Interviewer: A tryptophan sits among histidines and phenylalanines in the pocket of our target, a pirin family protein from Pseudomonadota.

The target sequence is MSEHPLHYRAVEMAEGAGAHVKRLFPVAGLHHVDPFVLLDEFFVGAGAGFPDHPHRGFEAITYLFAGGMHHRDNLGNDSVVSAGGAQVFTAGRGIVHSEAPHGQETAHGIQLWINMAQIHKDLPPAYQPVDADQLPVQELPFGRVRTVVGPGSPIHLHTAVNYHDVELEHEGEFHVAVPAHHTGLLYAVSGTPEVLEEVLTAGEALLLGGGSVLTVYAEQPCRFICLSGQPHGEPINQHGPFVD

The starting minibinder is MDFVEFLLENLNDEEFIEKYVKKFKELYEKYGDSARLQSAGYKVLKKYGKEELLDEIYKRLDDPYIPW

The predicted pose of the binder on its target:
Amino acid sequence: MSEHPLHYRAVEMAEGAGAHVKRLFPVAGLHHVDPFVLLDEFFVGAGAGFPDHPHRGFEAITYLFAGGMHHRDNLGNDSVVSAGGAQVFTAGRGIVHSEAPHGQETAHGIQLWINMAQIHKDLPPAYQPVDADQLPVQELPFGRVRTVVGPGSPIHLHTAVNYHDVELEHEGEFHVAVPAHHTGLLYAVSGTPEVLEEVLTAGEALLLGGGSVLTVYAEQPCRFICLSGQPHGEPINQHGPFVD
Amino acid sequence: MDFVEFLLENLNDEEFIEKYVKKFKELYEKYGDSARLQSAGYKVLKKYGKEELLDEIYKRLDDPYIPW
């Protein structure tokens, strides 16, 4: 008997003029997917942004599909990354930063928060910008895959995570194997990827159990992210920008 | 003395937090910009050395906006 996958749809949320997100979690119907505690697909236009605010207790990856993002923090970092790149921070015991779109193009990407185990939450904060050419890209017969977290990537988290950005063309396939001790997640960004006889549209996701082995099929061009992470199995106390 | 400074000098933490959250919700209804409101609030609390109040404030705001 095959596993019955849990199917979710992100909730659209506006944030002032020129910005909105599609939030998969935390929302009323899905608070988190341990170790992941926030997943937003963001669309942040020029002039919008996130002025100074504090974080603690987790690590975050801002990964860009298009546009650019400017990060400044209280550690003295000031950087811009663009499409295909990522901004990674360990909040640990605390960081204060701001983020704003860079340039005129809408910043389009994924914000992902990865909880830190309790024993690690007092670590010093850190920041690492990663340009697109630092992330491995594998060409497929009918697609391509960028490894955001995984073998060959310079991104190292205090939590075990696999994170791939997958673009498939017509007739493209992508093989997924979720480690037995991980929880997996597929989130569709565009097109209609098909997996486990379900068709996902933009903003839809499937949760995958540990040990899942399956193939994603593309009847038309599509883009999705494929995540897995090892749960900490600890209580999650999230309040706004804090995960304690 | 501005209004926030007055409140911090004349209210206990619970009273301040109650007024802060009420005012935040009023301003959000008017302006709709959680990012700037939360950041402004953070900066004010930092200015007066009251950042410890943020834990309870974020809990009570229960704001669907989460800055990242």
């Amino acid at each position: 008997m095959s596993e019955h996958p849990l199917h979710y749809r992100a909730v659209e949320m506006a944030e002032g003029a020129g910005a909105h997100v599609k939030r998969l979690f935390p929302v009323a119907g899905l608070h988190h997917v341990d170790p992941f505690v926030l997943l937003d697909e963001f669309f942040v236009g020029a002039g919008a942004g996130f002025p100074d605010h504090p974080h603690r207790g987790f690590e975050a990856i801002t990964y860009l599909f298009a546009g650019g993002m400017h990060h400044r923090d209280n550690l003295g970092n000031d950087s811009v990354v663009s499409a295909g790149g990522a901004q990674v921070f360990t909040a640990g015991r605390g960081i204060v930063h701001s983020e704003a779109p860079h340039g005129q193009e809408t910043a389009h990407g994924i914000q992902l928060w990865i909880n830190m185990a309790q024993i690690h939450k007092d670590l010093p904060p850190a920041y690492q910008p990663v340009d697109a050419d630092q992330l491995p890209v594998q060409e497929l017969p009918f697609g391509r895959v960028r490894t955001v977290v995984g073998p060959g990537s310079p991104i190292h988290l205090h939590t075990a995570v696999n994170y791939h950005d997958v673009e498939l063309e017509h007739e493209g396939e992508f093989h997924v194997a979720v480690p037995a001790h991980h929880t997996g997640l597929l989130y569709a960004v565009s097109g209609t990827p098909e997996v486990l006889e379900e068709v996902l549209t933009a903003g839809e996701a499937l949760l995958l159990g540990g040990g899942s082995v399956l193939t994603v099929y593309a009847e038309q061009p599509c883009r999705f992210i494929c995540l897995s992470g090892q749960p900490h199995g600890e209580p999650i106390n999230q309040h706004g920008p804090f995960v304690d | 003395m501005d209004f926030v400074e007055f409140l911090l000098e004349n209210l206990n933490d619970e009273e301040f937090i109650e007024k802060y959250v009420k005012k935040f919700k009023e301003l959000y209804e008017k302006y709709g910009d959680s990012a700037r409101l939360q950041s402004a609030g953070y900066k004010v609390l930092k200015k007066y050395g009251k950042e410890e109040l943020l834990d309870e404030i974020y809990k009570r705001l229960d704001d669907p906006y989460i800055p990242w």

How do they meet?

Designer: The binder's tail reaches into that pocket, with its Ile66 and Trp68 against the target's Trp113, while its third and fourth helices rest nearby. Every structure and binding outcome here is computed, not measured.

Interviewer: Is the effect of S39T/L54V/D55N on affinity positive, negative or null?

Designer: Negative, in the prediction. Binder Asp55 trades its salt bridge with target Arg56 for a hydrogen bond to target Asp244. Binder Thr39 lacks the serine's bond to the target's Asp52 backbone, while Val54 still meets target Phe242. Either lost polar link could matter. The starting design remains the parent, the best so far, on which the next step builds.

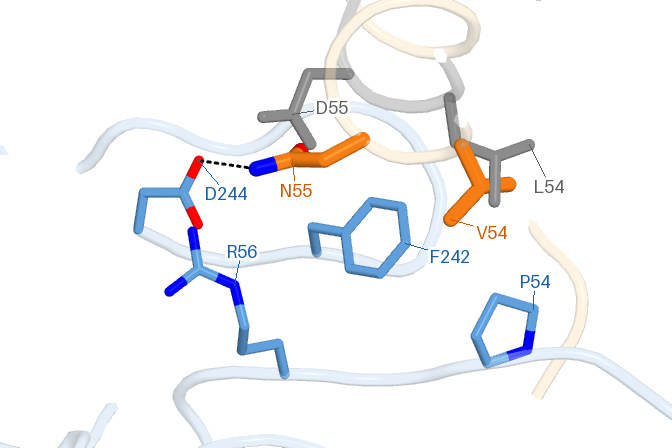
D55N and L54V near target Arg56, Phe242 and Asp244, with old side chains gray, new ones orange and target residues blue. Here and below, any dashes link polar atoms that lie close in one sampled model; only those that persist from model to model count as bonds in the text.

Interviewer: Would you expect S34Q/Y42W/W68Y to destabilise the complex?

Designer: Yes, that is the predicted result. Binder Tyr68 keeps the hydrogen bond to target Asp40 but loses the tryptophan's packing against Met69, Glu99 and Trp113. On the binder's third helix, Trp42 adds contact with target Asp52, and Gln34 only grazes the target. Those additions may not make up for the altered pocket fit.

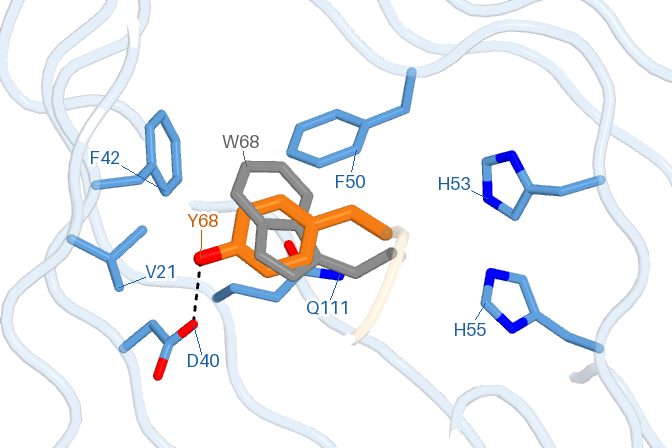
W68Y among target Asp40, Phe42, Phe50 and Gln111.

Interviewer: True or false: D33E/S34Y/Y58N costs the binder some binding.

Designer: True, the predicted loss is large. Binder Tyr58 lies against target His239, Pro241 and Phe242 in the parent, whereas Asp33 and Ser34 have no steady partners. The variant cannot be placed reliably, so the contacts cannot identify a cause.

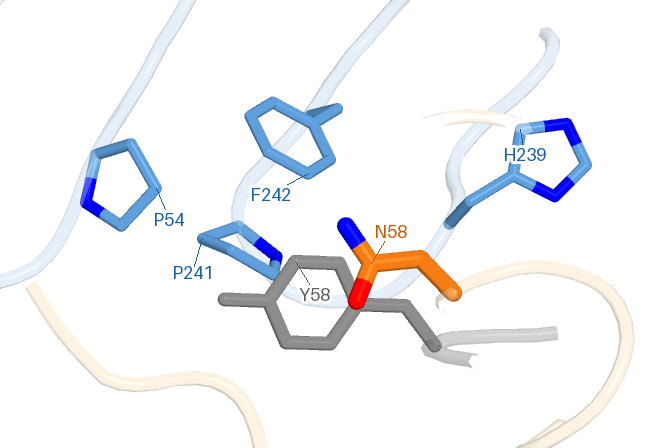
Y58N beside target Pro54, His239, Pro241 and Phe242.

Interviewer: Is L54W/I66W an improvement over the parent?

Designer: No, it is a predicted step backward. Binder Ile66 nestles among target Arg23, Pro26, Leu38, Trp113 and Gly240, but tryptophan only skims that area, perhaps being too bulky. Binder Trp54 simply keeps the leucine's contact with target Phe242.

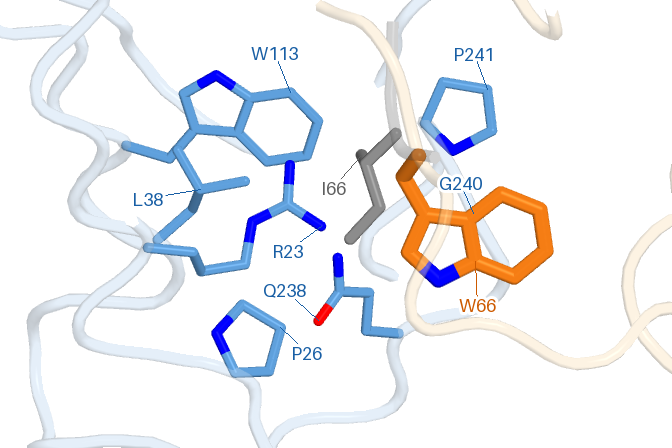
I66W near target Arg23, Pro26, Leu38 and Trp113.

Interviewer: Which way does G32K/W68I move affinity?

Designer: Upward, by prediction, so this becomes the parent. Binder Lys32, in the loop before the third helix, forms a backbone-to-backbone hydrogen bond with target Gly16, and binder Ala35 now meets target Phe50. Yet Ile68 gives up the tryptophan's extensive pocket contacts and only brushes target Phe50 and His55. The loop may be better anchored, but the contacts do not fully explain the gain.

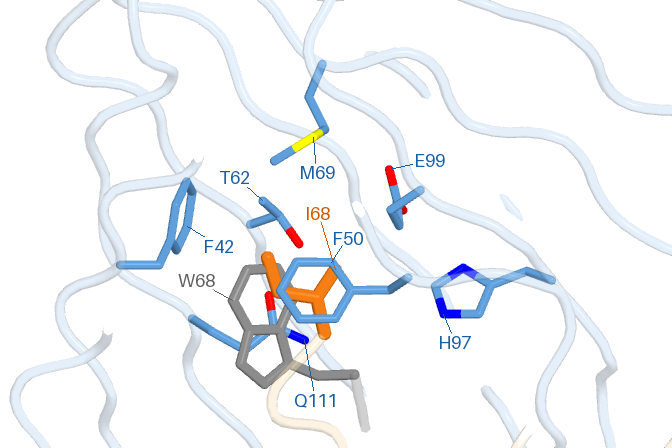
W68I near target Phe42, Phe50, His97 and Gln111.

Interviewer: Should R36M/I68S destabilise the complex?

Designer: Yes, it is likely destabilised. Binder Arg36 bonds to the target's Gly49 backbone and lies against Pro51. Methionine, which cannot donate such a bond, holds neither contact. Binder Ser68 sits loosely, as the isoleucine does, and offers less nonpolar surface. Either replacement could contribute.

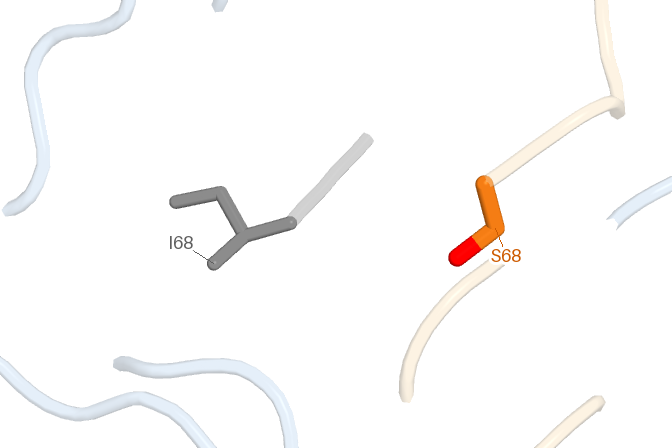
I68S, with the old binder laid onto the new pose and no target residue close enough to draw.

Interviewer: True or false: A35G/L54E gives up binding.

Designer: True, and heavily so in the prediction, with no dependable pose. Glycine removes the binder's Ala35 methyl group from target Phe50 and tends to loosen helices. Glutamate puts a charge where binder Leu54 meets the target's nonpolar Phe242. Both are plausible causes.

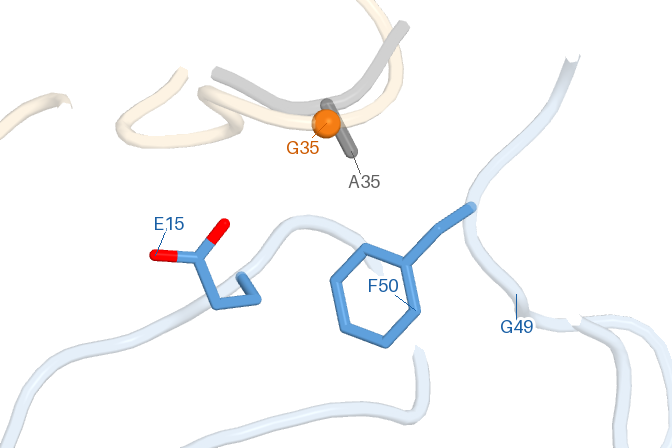
A35G beside target Glu15, Gly49 and Phe50.

Interviewer: Does D33S/K59R/I66L improve on the parent?

Designer: No, predicted binding falls. Binder Ser33 swaps a like-charge encounter with target Glu15 for a hydrogen bond, and Arg59 keeps the lysine's contact with target His239. Binder Leu66 grazes target Arg23, where this parent's isoleucine has no steady contact. None of that explains the decline.

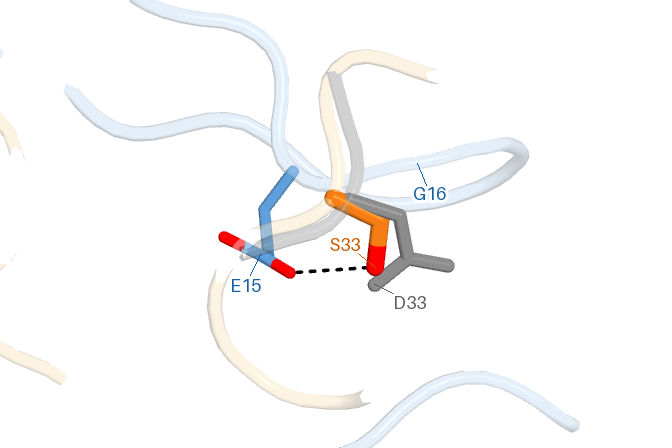
D33S beside target Glu15 and Gly16.

Interviewer: Is the effect of Y31H/I66L/I68V positive, negative or null?

Designer: About null, as computed, so the parent stays. Binder His31 brushes target Gly16 just as tyrosine does, and the tail's Leu66 and Val68 touch the target only lightly. Exchanging one loose contact for another seems to matter little.

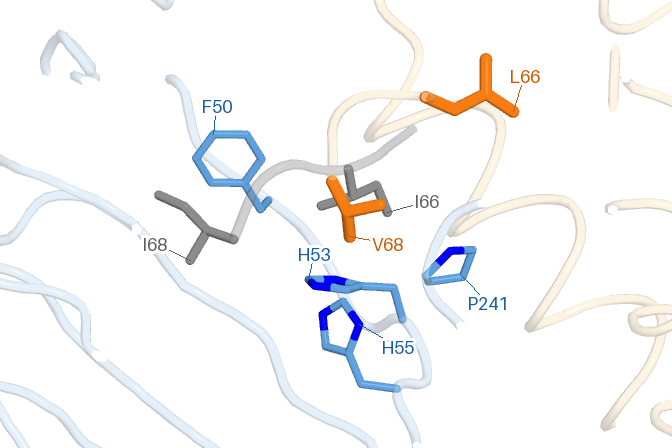
I68V and I66L near target Phe50, His53, His55 and Pro241, with the old binder laid onto the new pose.

Interviewer: Would you expect E18D/D63N/P64E to destabilise the complex?

Designer: No, it is likely stabilised, and all three replacements carry forward. Binder Asp63 has no steady partner, but Asn63 lies against target Pro26 and Gln238 and bonds to the Gln238 and Gly240 backbone. An amide can donate hydrogen bonds where a carboxylate cannot. The pose shifts, bringing binder Ile66 onto target Pro26 and Leu38. Binder Asp18 and Glu64 make no lasting contact, though removing the proline may let the tail rearrange, so the credit cannot be assigned.

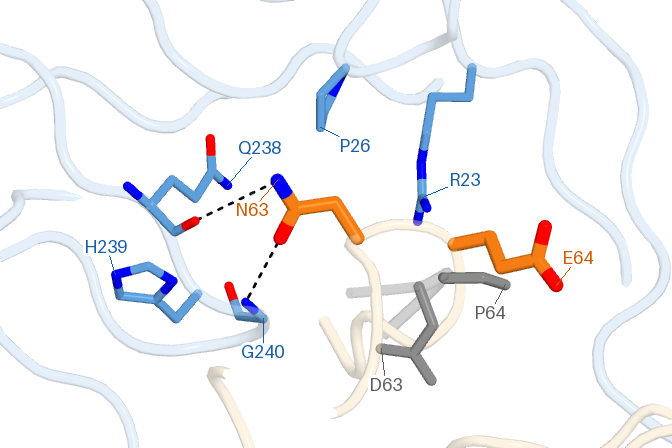
D63N and P64E near target Arg23, Pro26, Gln238 and Gly240.

Interviewer: True or false: Q38I/D62G costs binding.

Designer: False, it is predicted to gain, and becomes the parent. Binder Ile38 and Gly62 only graze target His53 and Gly240, respectively, where their predecessors have no steady contact. Further along, binder Ile66 gains a backbone bond to target Arg23, while Ile68 reaches target Phe42 and bonds through its backbone to His97. Glycine's flexibility may help the tail settle, although the two replacements are not separated.

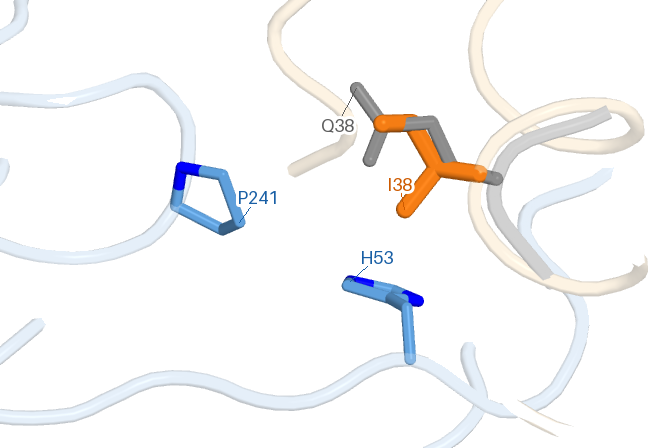
Q38I near target His53 and Pro241.

Interviewer: Is R36L/S39T better than the parent?

Designer: No, it is expected to bind less well. Binder Leu36 loses the arginine's contact with target Pro51, even as Thr39 bonds to the target backbone at both Pro51 and Asp52. Leucine may be too short, or the branched threonine may sit awkwardly in the helix.

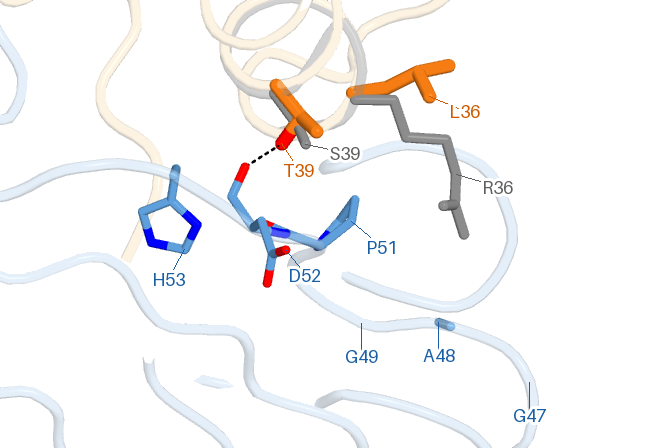
S39T and R36L along target Gly49, Pro51 and Asp52.

Interviewer: What does K32I/I68V do to affinity?

Designer: The predicted effect is negative. Binder Ile32 meets target Ala14 but loses the backbone bond to Gly16. Binder Val68 keeps target Leu38, Phe50 and Gln111 while losing Asp40 and Phe42. Valine is tolerated earlier, with the tail loose, but its shorter reach may matter now that the tail is seated.

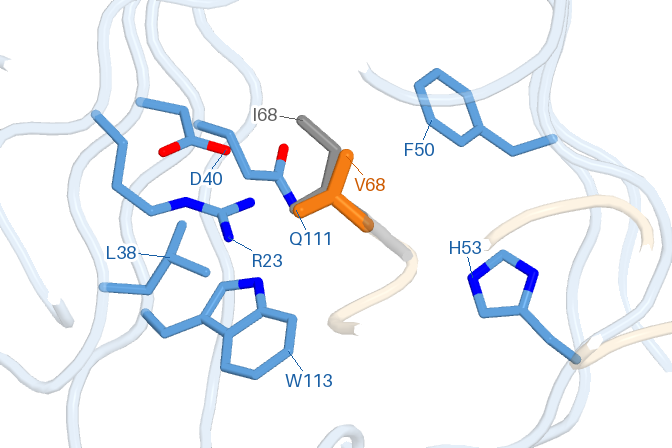
I68V among target Leu38, Asp40, Phe50 and Gln111.

Interviewer: Would R36L/S39P/G62A destabilise the complex?

Designer: Yes, severely, according to the prediction. Binder Pro39 lacks the serine's hydrogen bond to the target's Asp52 backbone, and proline can distort a helix. Binder Leu36 only skims target Pro51. Binder Ala62 grazes target Gly240 as glycine does, but neighbouring Asn63 loses its bond to target Gln238. Both helix and tail seem disturbed.

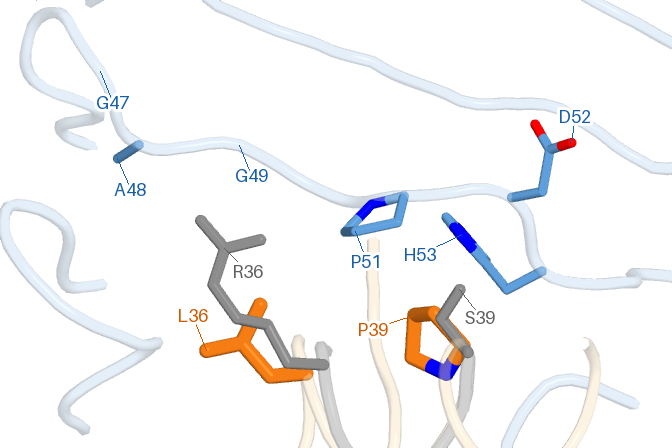
S39P and R36L near target Pro51, Asp52 and His53.

Interviewer: True or false: Y31F/E64R sacrifices binding.

Designer: False, predicted binding holds about level, and the parent stays. Old and new alike, binder residue 31 only brushes target Gly16, and residue 64 only brushes target Arg23. Even a charge reversal seems tolerated at this fringe.

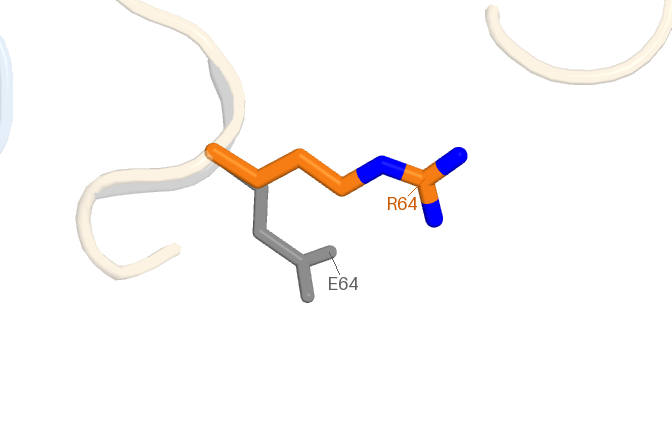
E64R, with no target residue close enough to draw.

Interviewer: Is D55F/K59L an improvement?

Designer: No, it is a large predicted step backward. Binder Phe55 gives up the salt bridge to target Arg56 and packs against Pro54, Gly94, Val96 and Phe242, while binder Leu59 adds Phe242 to its His239 contact. The pose shifts, and binder Lys32 and Asp33 come away from target Gly16. The added nonpolar contact apparently fails to repay those losses.

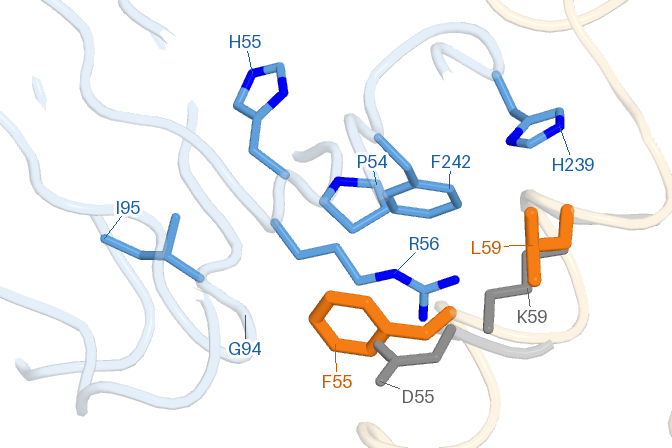
D55F and K59L near target Pro54, Arg56, His239 and Phe242, with the old binder laid onto the new pose.

Interviewer: Does D33Y/Y58N raise affinity, lower it or leave it alone?

Designer: The predicted effect is roughly null, leaving the parent in place. Binder Asn58 loses target Pro54 but keeps His239, Pro241 and Phe242. Binder Tyr33 removes the like charge beside target Glu15, packs against it and bonds to the Gly49 backbone. A gain may offset a loss. Either way, the earlier sharp drop involving Y58N does not prove that tyrosine is essential.

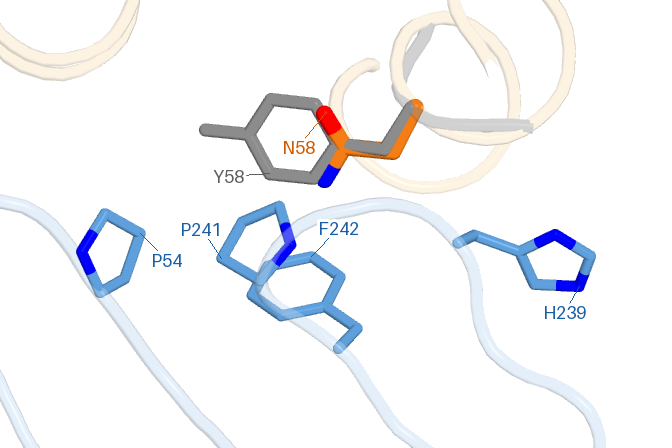
Y58N beside target Pro54, His239, Pro241 and Phe242.

Interviewer: Would you expect R36K/K43R to destabilise the complex?

Designer: No, stability likely stays about the same, and the parent is kept. Binder Lys36 touches target Pro51 more lightly than arginine does, and residue 43 remains marginal, grazing Pro51 instead of Asp52. Retaining a long, positive side chain at both positions may be enough.

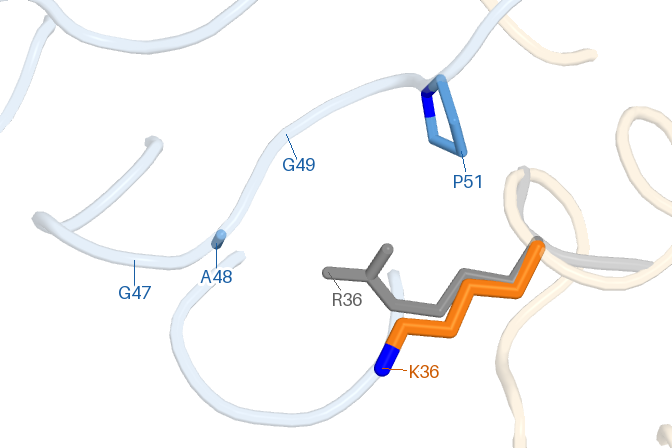
R36K near target Gly47, Ala48, Gly49 and Pro51.

Interviewer: Which design comes out best overall?

Designer: The one combining G32K/W68I, E18D/D63N/P64E and Q38I/D62G. It is predicted to bind far better than the start, with a confidently modelled interface.

Its sequence is MDFVEFLLENLNDEEFIDKYVKKFKELYEKYKDSARLISAGYKVLKKYGKEELLDEIYKRLGNEYIPI

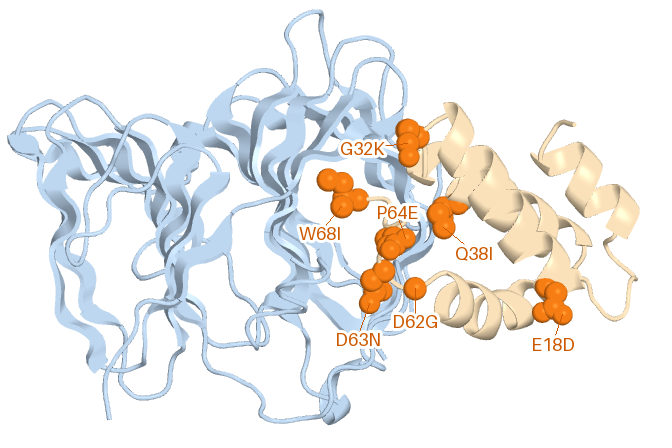
The final complex, with the target pale blue, the binder pale orange and side chains that differ from the start as orange spheres.

Interviewer: What does this target want from a binder?

Designer: The predictions favor a well-seated tail. That means binder Asn63 bonding to the target's Gln238 and Gly240 backbone, Ile66 against Pro26, Leu38 and Trp113, Pro67 against His53 and Pro241, and Ile68 reaching Phe42 and Phe50. A flexible glycine at binder position 62 may help.

Outside the pocket, they favor the backbone bond from binder Lys32 to target Gly16, Ala35 against target Phe50, a long positive side chain at 36, and a small hydrogen-bonding serine at 39. Binder Tyr42 covers target Pro54 and Val96, Asp55 pairs with target Arg56, and Tyr58 lies along target His239, Pro241 and Phe242, though asparagine can pass there alongside D33Y.

Most of these preferences are inferred from combined replacements. With that caution, the predictions argue against glycine at 35 or proline at 39 in the binder's third helix, nonpolar residues at 36, a charge at 54, losing the acid at 55, and a bulky ring at 66.